Mutational review of a minibinder against a RiboL-PSP-HEPN domain-containing protein

The target was a RiboL-PSP-HEPN domain-containing protein from Pseudomonadaceae.

Target sequence: MSRALESFNLAILDSSYLLELNKNDPSSEHSETLKRSSLVMALTAWESYVEDRLGEAVTEKVAILKGSFIETYINQNLAKEINMLHNPNSHRTYELFKTYLDIDIRDAWKFDNFISQETAKHLDSLIRKRGEAVHRIKIRNPNQNLPHLVTSDEAKKAIRFITNLVKATDRYLEQQLCPHSNQQ

Starting binder sequence: DDFAVDLLDRISDIFADPAVLQQMADDLEAEVDSADSGDDDTDAKRRVVERLRELIERYEAQQ

This is the structural model for those sequences.
């Protein structure tokens, strides 16, 4: 298990906790906010995992050059590209892994009867829904009885999907980066 | 081995600066020259210097 996966397993609990709070009082005036925030936190956990895992993998792959200007330059470029990513979709994620590790990470995204293309589309749909959830805060008008943007079921499924996506991604990377992983 | 130089080649298409690559090669070579010779890490680093200088020559020839 990578350190990034360990950190993800802790981070995703924030998303689950918000959803659990909503279940305790689903008629609360805060219910819509809790469900939206649960989705936001799940995707934040995914994006943090991607950043952490790329950094870990690059550091491992250039370990012989530890402390050199070469390592520093590579890490600075990675950090710069990650900082330029706002709302990275599946394609931007693929590009980062291809550039820095020469791996097509979409090969990892085959789980729960999903093929890689369906997985990428679903991730992108969740990212768009997070954008809508963030913009909901800007709506303060007399028509405040808007439908809930995110249902409890949608938030639960998002947490499960993101968790499975991280696990599949991490398992694939462990196989690709381990000395014995090339024999499938 | 080749991973670091291949990675630099992939990201240098975006930020092609032979002077930066030359500084990398010079710094690593100085490190290797000042170390106790004959261990596997030193040999591996010398191969990186060689490959990096080949990359730099390729970029300079393209100008």
């Amino acid at each position: 298990m990578s350190r990034a996966l360990e950190s993800f397993n802790l981070a995703i609990l924030d998303s689950s906790y918000l959803l659990e709070l909503n279940k305790n009082d689903p008629s609360s005036e805060h219910s819509e906010t809790l469900k939206r925030s649960s989705l936001v936190m799940a995707l934040t956990a995914w994006e943090s995992y991607v950043e952490d895992r790329l950094g870990e993998a690059v550091t491992e792959k250039v370990a012989i050059l530890k402390g050199s200007f070469i390592e520093t330059y590579i890490n600075q470029n990675l950090a710069k590209e990650i900082n330029m990513l706002h709302n990275p979709n599946s394609h931007r994620t693929y590009e980062l892994f291809k550039t820095y590790l020469d791996i097509d990470i979409r090969d990892a995204w085959k789980f729960d009867n999903f093929i890689s293309q369906e997985t990428a589309k679903h991730l992108d749909s969740l990212i768009r829904k997070r954008g809508e959830a963030v913009h909901r805060i800007k709506i303060r008008n007399p028509n405040q009885n808007l439908p809930h943007l995110v249902t409890s079921d949608e938030a639960k499924k998002a947490i499960r999907f993101i968790t499975n996506l991280v696990k599949a991604t991490d398992r694939y990377l462990e196989q690709q980066l381990c000395p014995h992983s090339n024999q499938q | 081995d080749d991973f670091a130089v291949d990675l630099l080649d992939r990201i240098s298409d975006i930020f092609a600066d032979p002077a930066v690559l030359q500084q990398m090669a010079d710094d690593l070579e100085a490190e290797v020259d000042s170390a106790d010779s004959g261990d596997d890490d030193t040999d591996a680093k010398r191969r990186v210097v060689e490959r990096l200088r080949e990359l730099i020559e390729r970029y300079e020839a393209q100008q």

Nothing here was measured, and every structure and outcome is a computed prediction.

The first variant, p.Met24Phe in the binder's third helix, was disfavored by the calculation. Like the methionine, the phenylalanine lay against target Phe69, Ile70 and Tyr73. However, binder Val20 lost Phe69 and Tyr73, and binder Gln23 lost Phe69, which Asp27 now touched. The rigid ring may have fitted this hydrophobic patch only by shifting the helix. The starting design remained the incumbent.

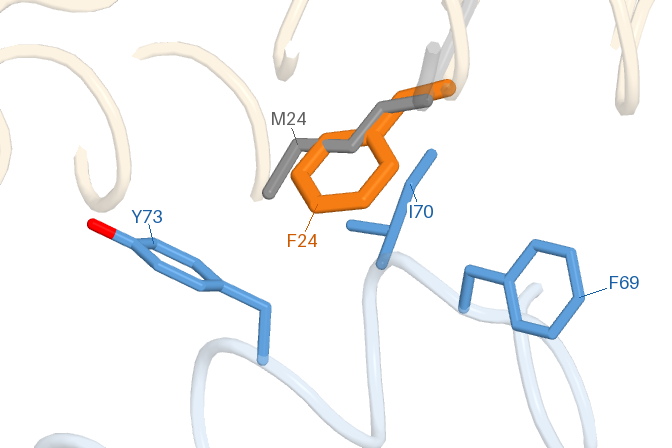
Close-up of p.Met24Phe with target Phe69, Ile70 and Tyr73, showing the old side chain in gray, the new one in orange and target residues in blue. In every panel, a dashed line is a polar contact in that particular model; the description keeps to bonds found in a majority of the models.

Combining p.Gln23Ile and p.Leu28Met, both in the third helix, was predicted to be neutral. Ile23 kept the glutamine's contact with target Phe69, while position 28 moved from target Leu65 to Ile70. Elsewhere, binder Leu8 left Tyr73 and Ile74, but binder Arg10 and Ile14 gained hydrogen bonds to Tyr100 and Tyr73, respectively. Gains and losses may have balanced, and neither mutation was kept.

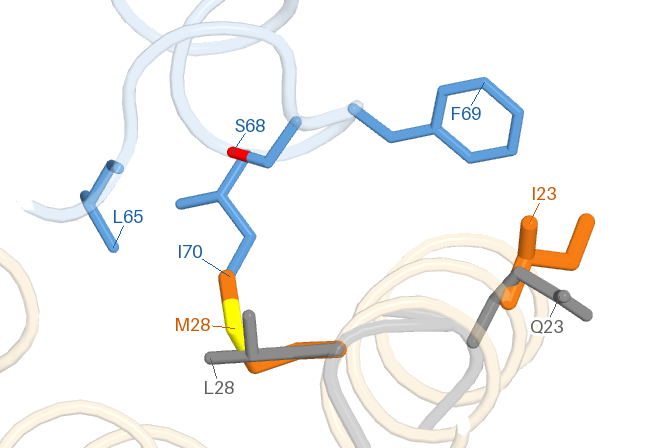
Close-up of p.Gln23Ile and p.Leu28Met with target Leu65, Ser68, Phe69 and Ile70.

The variant carrying p.Phe3Tyr and p.Leu28Asp ranked lower than the incumbent. In the binder's first helix, Phe3 had rested against target Lys61, Val62 and Leu101. Tyrosine gave up Leu101 and hydrogen-bonded to the Tyr100 backbone. Asp28 left target Leu65 for Ser68 and Phe69, bonding to the backbone of Phe69 and Ile70. The new hydrogen bonds perhaps failed to repay the cost of stripping water from polar groups, though neither mutation could be blamed alone.

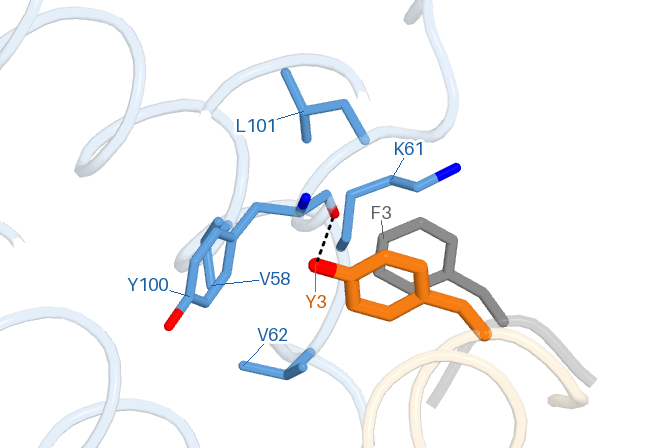
Close-up of p.Phe3Tyr with target Val58, Lys61, Val62, Tyr100 and Leu101.

Together, p.Phe3His and p.Leu8Pro were predicted to be severely damaging. The variant could not be placed reliably on the target, so its contacts were unknown. Histidine is more polar than the phenylalanine it replaced. Proline removed the leucine that had met target Tyr73 and Ile74, and, lacking a backbone amide hydrogen, could also have disrupted the first helix.

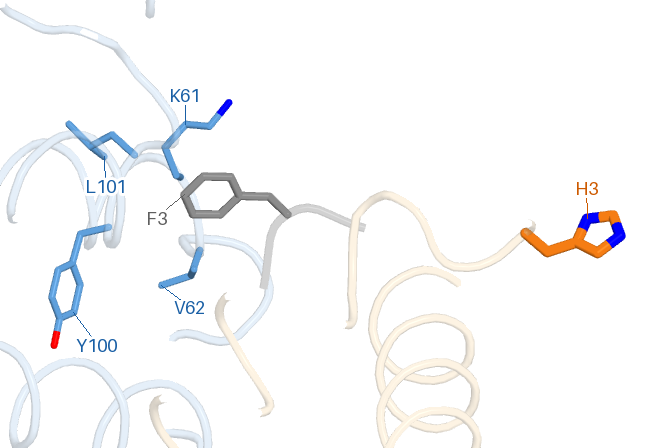
Close-up of p.Phe3His, laid onto the incumbent's pose, with target Lys61, Val62, Tyr100 and Leu101.

Pairing p.Phe3Ile with p.Val20Trp gave a far poorer predicted binder, with no dependable binding geometry. Both new residues were hydrophobic, which suggested a problem of shape. Isoleucine may have lacked the ring's reach toward target Leu101, or tryptophan may have been too large where Val20, in the third helix, had met target Phe69 and Tyr73.

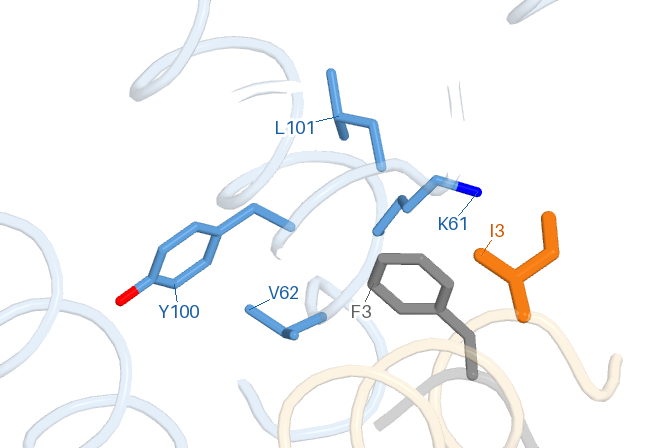
Close-up of p.Phe3Ile with target Lys61, Val62, Tyr100 and Leu101.

The calculation strongly disfavored p.Arg10Leu with p.Asp41Val, and left the arrangement of the complex uncertain. In the incumbent, Arg10 reached from the first helix to lie against target Thr99 and hydrogen-bond to its backbone, a bond that a leucine side chain cannot make. Asp41, in the fourth helix, had touched target Ile64. Valine might suit that neighbor chemically, but this variant could not separate the two effects.

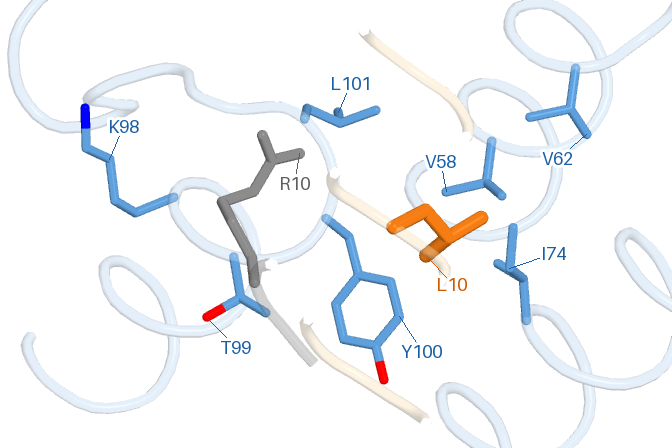
Close-up of p.Arg10Leu, laid onto the incumbent's pose, with target residues including Lys98, Thr99, Tyr100 and Leu101.

With p.Ile11Thr and p.Val48Leu, the design ranked much lower. Ile11, in the loop after the binder's first helix, had touched target Tyr73, Asn77 and Tyr100. The smaller, more polar threonine retained only Tyr100, and binder Leu8 also lost Ile74. In the fourth helix, Leu48 met target Leu65 just as the valine had. The contacts pointed toward weakened packing around position 11, despite new hydrogen bonds nearby, but that mutation was not tested alone.

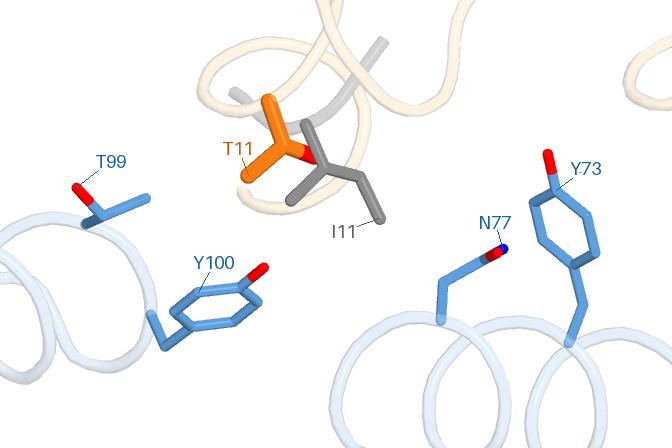
Close-up of p.Ile11Thr with target Tyr73, Asn77, Thr99 and Tyr100.

The single mutation p.Gln23Glu was predicted to be tolerated, ranking about level with the incumbent, and was not adopted. Glutamate stayed against target Phe69. Binder Val20 lost that ring, while binder Asp27 gained contact with it and a hydrogen bond to its backbone. Since isoleucine had also been accommodated here in a double variant, position 23 appeared to be a permissive edge of the interface.

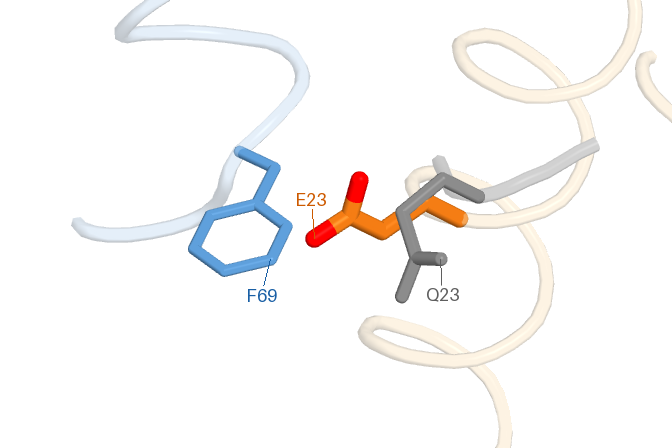
Close-up of p.Gln23Glu with target Phe69.

A variant joining p.Phe3Tyr to p.Met24Gln was predicted to be highly deleterious. No trustworthy model of the complex emerged. Tyr3 had been compatible with a defined pose alongside Asp28, so suspicion fell on Gln24, whose polar amide would face the nonpolar surface of target Phe69, Ile70 and Tyr73. A joint effect remained possible.

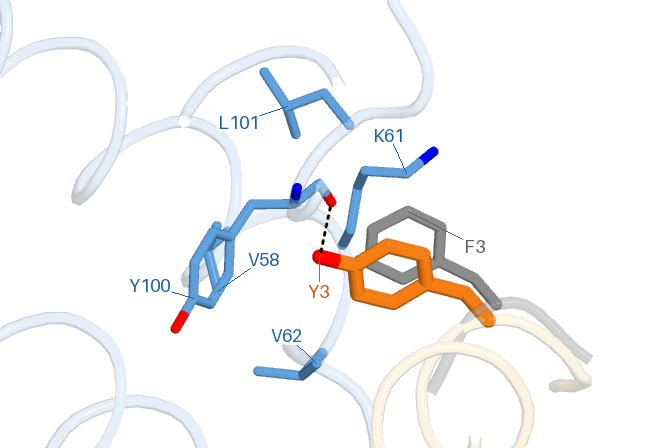
Close-up of p.Phe3Tyr with target Val58, Lys61, Val62, Tyr100 and Leu101.

Introducing p.Ala4Ile and p.Glu31Asp produced a poorer predicted binder. Ala4, in the first helix, had only grazed target Val62, Leu65 and Ile74, whereas isoleucine settled against Val62 and Leu65. Binder Phe3 lost Val62 and binder Val48 lost Leu65, although Leu28 gained Ile70. The larger side chain may simply have displaced its neighbors. Position 31, in the third helix, made no lasting target contact with either acid.

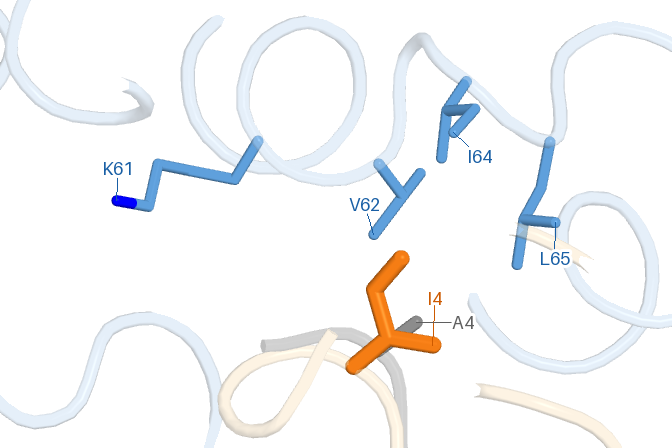
Close-up of p.Ala4Ile with target Lys61, Val62, Ile64 and Leu65.

On its own, p.Asp27Ile was heavily disfavored by the calculation. The aspartate in the third helix had only brushed target Phe69, and isoleucine made fuller contact. As with Phe24, however, binder Val20 came away from Phe69 and Tyr73, and Gln23 from Phe69. A new contact between binder Ala44 and target Ile64 accompanied the shift. The branched side chain may have unseated the helix.

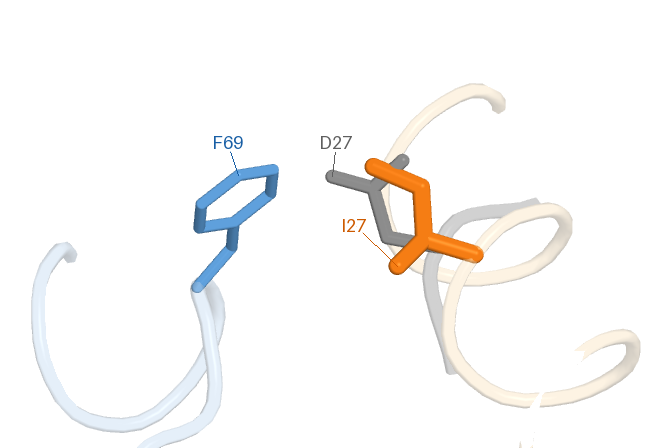
Close-up of p.Asp27Ile with target Phe69.

A different substitution at that position, p.Asp27Leu, ranked lower than the incumbent, though less drastically. Leucine also lay against target Phe69, but the other contacts were unchanged and so did not explain the decline. Leucine suits a helix better than isoleucine does, which might account for the milder penalty. Both results suggested that aspartate offered something a hydrophobic residue could not, perhaps favorable exposure to water at the rim.

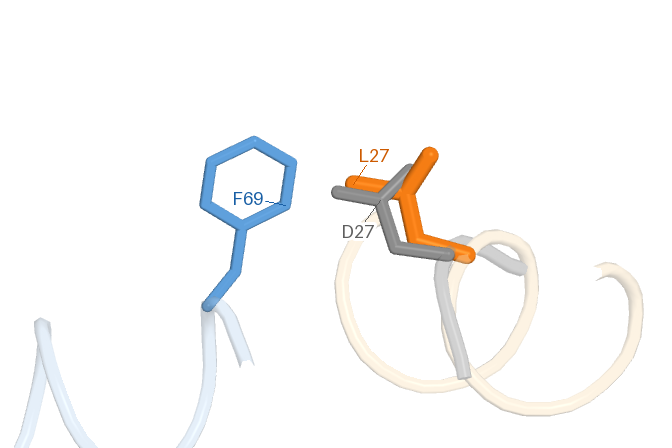
Close-up of p.Asp27Leu with target Phe69.

Tested alone, p.Arg10Leu was predicted to be very damaging, and the binder's position on the target could not be established. This mutation was therefore sufficient for a decline like that seen when it accompanied Val41. The likely cause was the loss of arginine's long reach and its hydrogen bond to the backbone of target Thr99, although its positive charge may also have mattered.

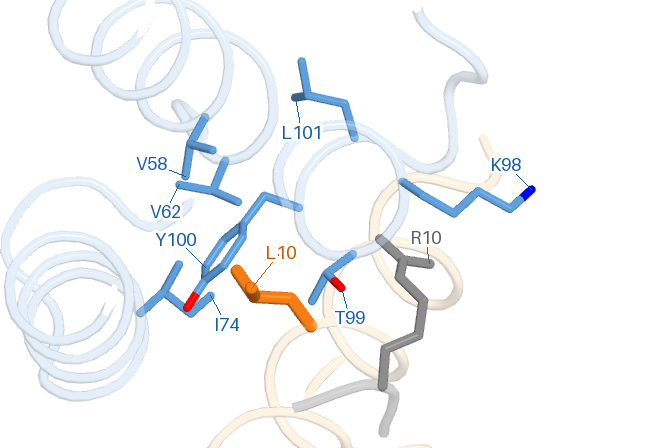
Close-up of p.Arg10Leu, laid onto the incumbent's pose, with target residues including Lys98, Thr99, Tyr100 and Leu101.

The mutation p.Phe15Thr, in the binder's second helix, was predicted to be beneficial. Neither residue held a persistent contact with the target, so the contacts offered no explanation. Replacing a large aromatic group with a small polar one may have altered how the binder's own helices sat together. This variant became the incumbent.

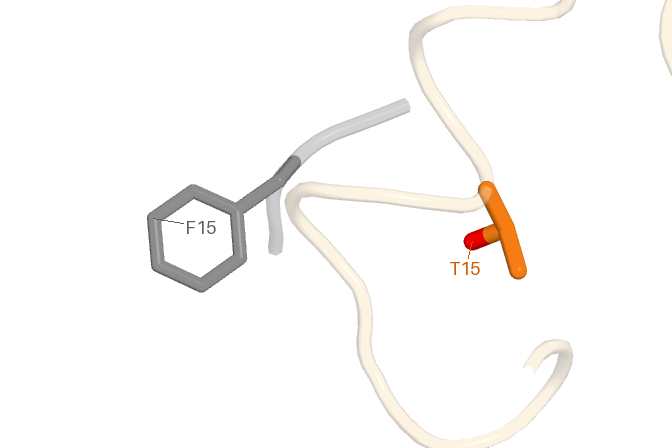
Close-up of p.Phe15Thr, with the old binder laid onto the new pose and no target residue near enough to be drawn.

Added to the Thr15 incumbent, p.Val20Ile and p.Met24Leu were favored by the calculation. Leu24 preserved the methionine's contacts with target Phe69, Ile70 and Tyr73, while Ile20 kept Tyr73 and released Phe69. Binder Gln23 also left Phe69, but Asp27 gained it, binder Leu28 reached Ile70, and binder Asp13 formed a salt bridge with target Lys80. Modest aliphatic changes may have seated the third helix better. Neither mutation could be credited separately, and both were kept.

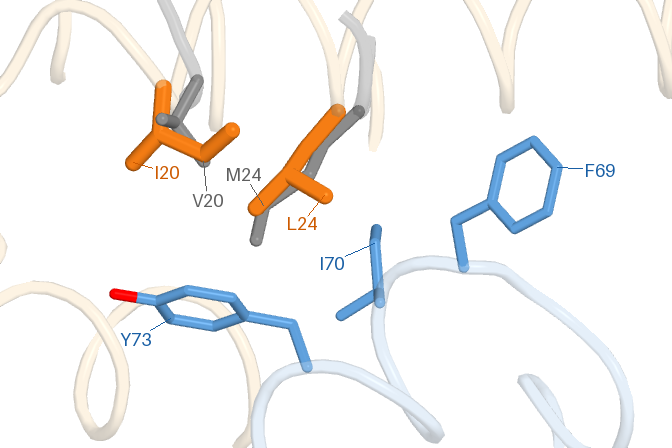
Close-up of p.Val20Ile and p.Met24Leu with target Phe69, Ile70 and Tyr73.

The best design overall thus carried p.Phe15Thr, p.Val20Ile and p.Met24Leu. It ranked far higher than the starting design, and its interface was predicted with confidence.

Final binder sequence: DDFAVDLLDRISDITADPAILQQLADDLEAEVDSADSGDDDTDAKRRVVERLRELIERYEAQQ

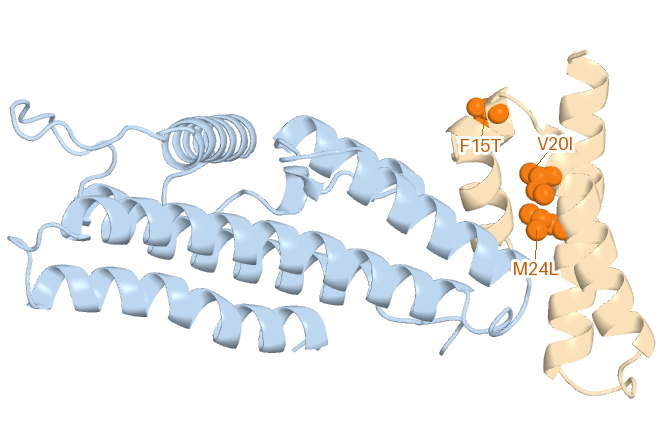
The whole final complex, with the target in pale blue, the binder in pale orange and the side chains that differ from the start as orange spheres.

Taken together, the predictions favored well-fitted hydrophobic side chains along the target's nonpolar surface. In the final model, binder Phe3 covered target Lys61, Val62 and Leu101, while Leu7 and Leu8 together covered Tyr73, Ile74 and Tyr100, and Ile11 met Asn77. Binder Ile14, Ile20, Leu24 and Leu28 supplied aliphatic contacts across target Leu65, Phe69, Ile70 and Tyr73. From the fourth helix, Asp41 and Ala44 touched target Ile64, and Val48 touched Leu65.

The calculations also favored keeping particular polar residues. Binder Arg10, which finally hydrogen-bonded to the backbone of target Lys98 and Thr99, and Asp27, beside target Phe69, both had support from single mutations. Binder Asp13 paired with target Lys80 but was never varied. Threonine was preferred to phenylalanine at binder position 15, and position 23 appeared permissive.

The clearest things to avoid, on these predictions, were leucine at binder position 10, isoleucine or leucine at 27, and phenylalanine at 24. Evidence from paired mutations argued less firmly against replacing Phe3, placing proline at 8, adding bulk at 4 or tryptophan at 20, and putting polar residues at 11, 24 or 28.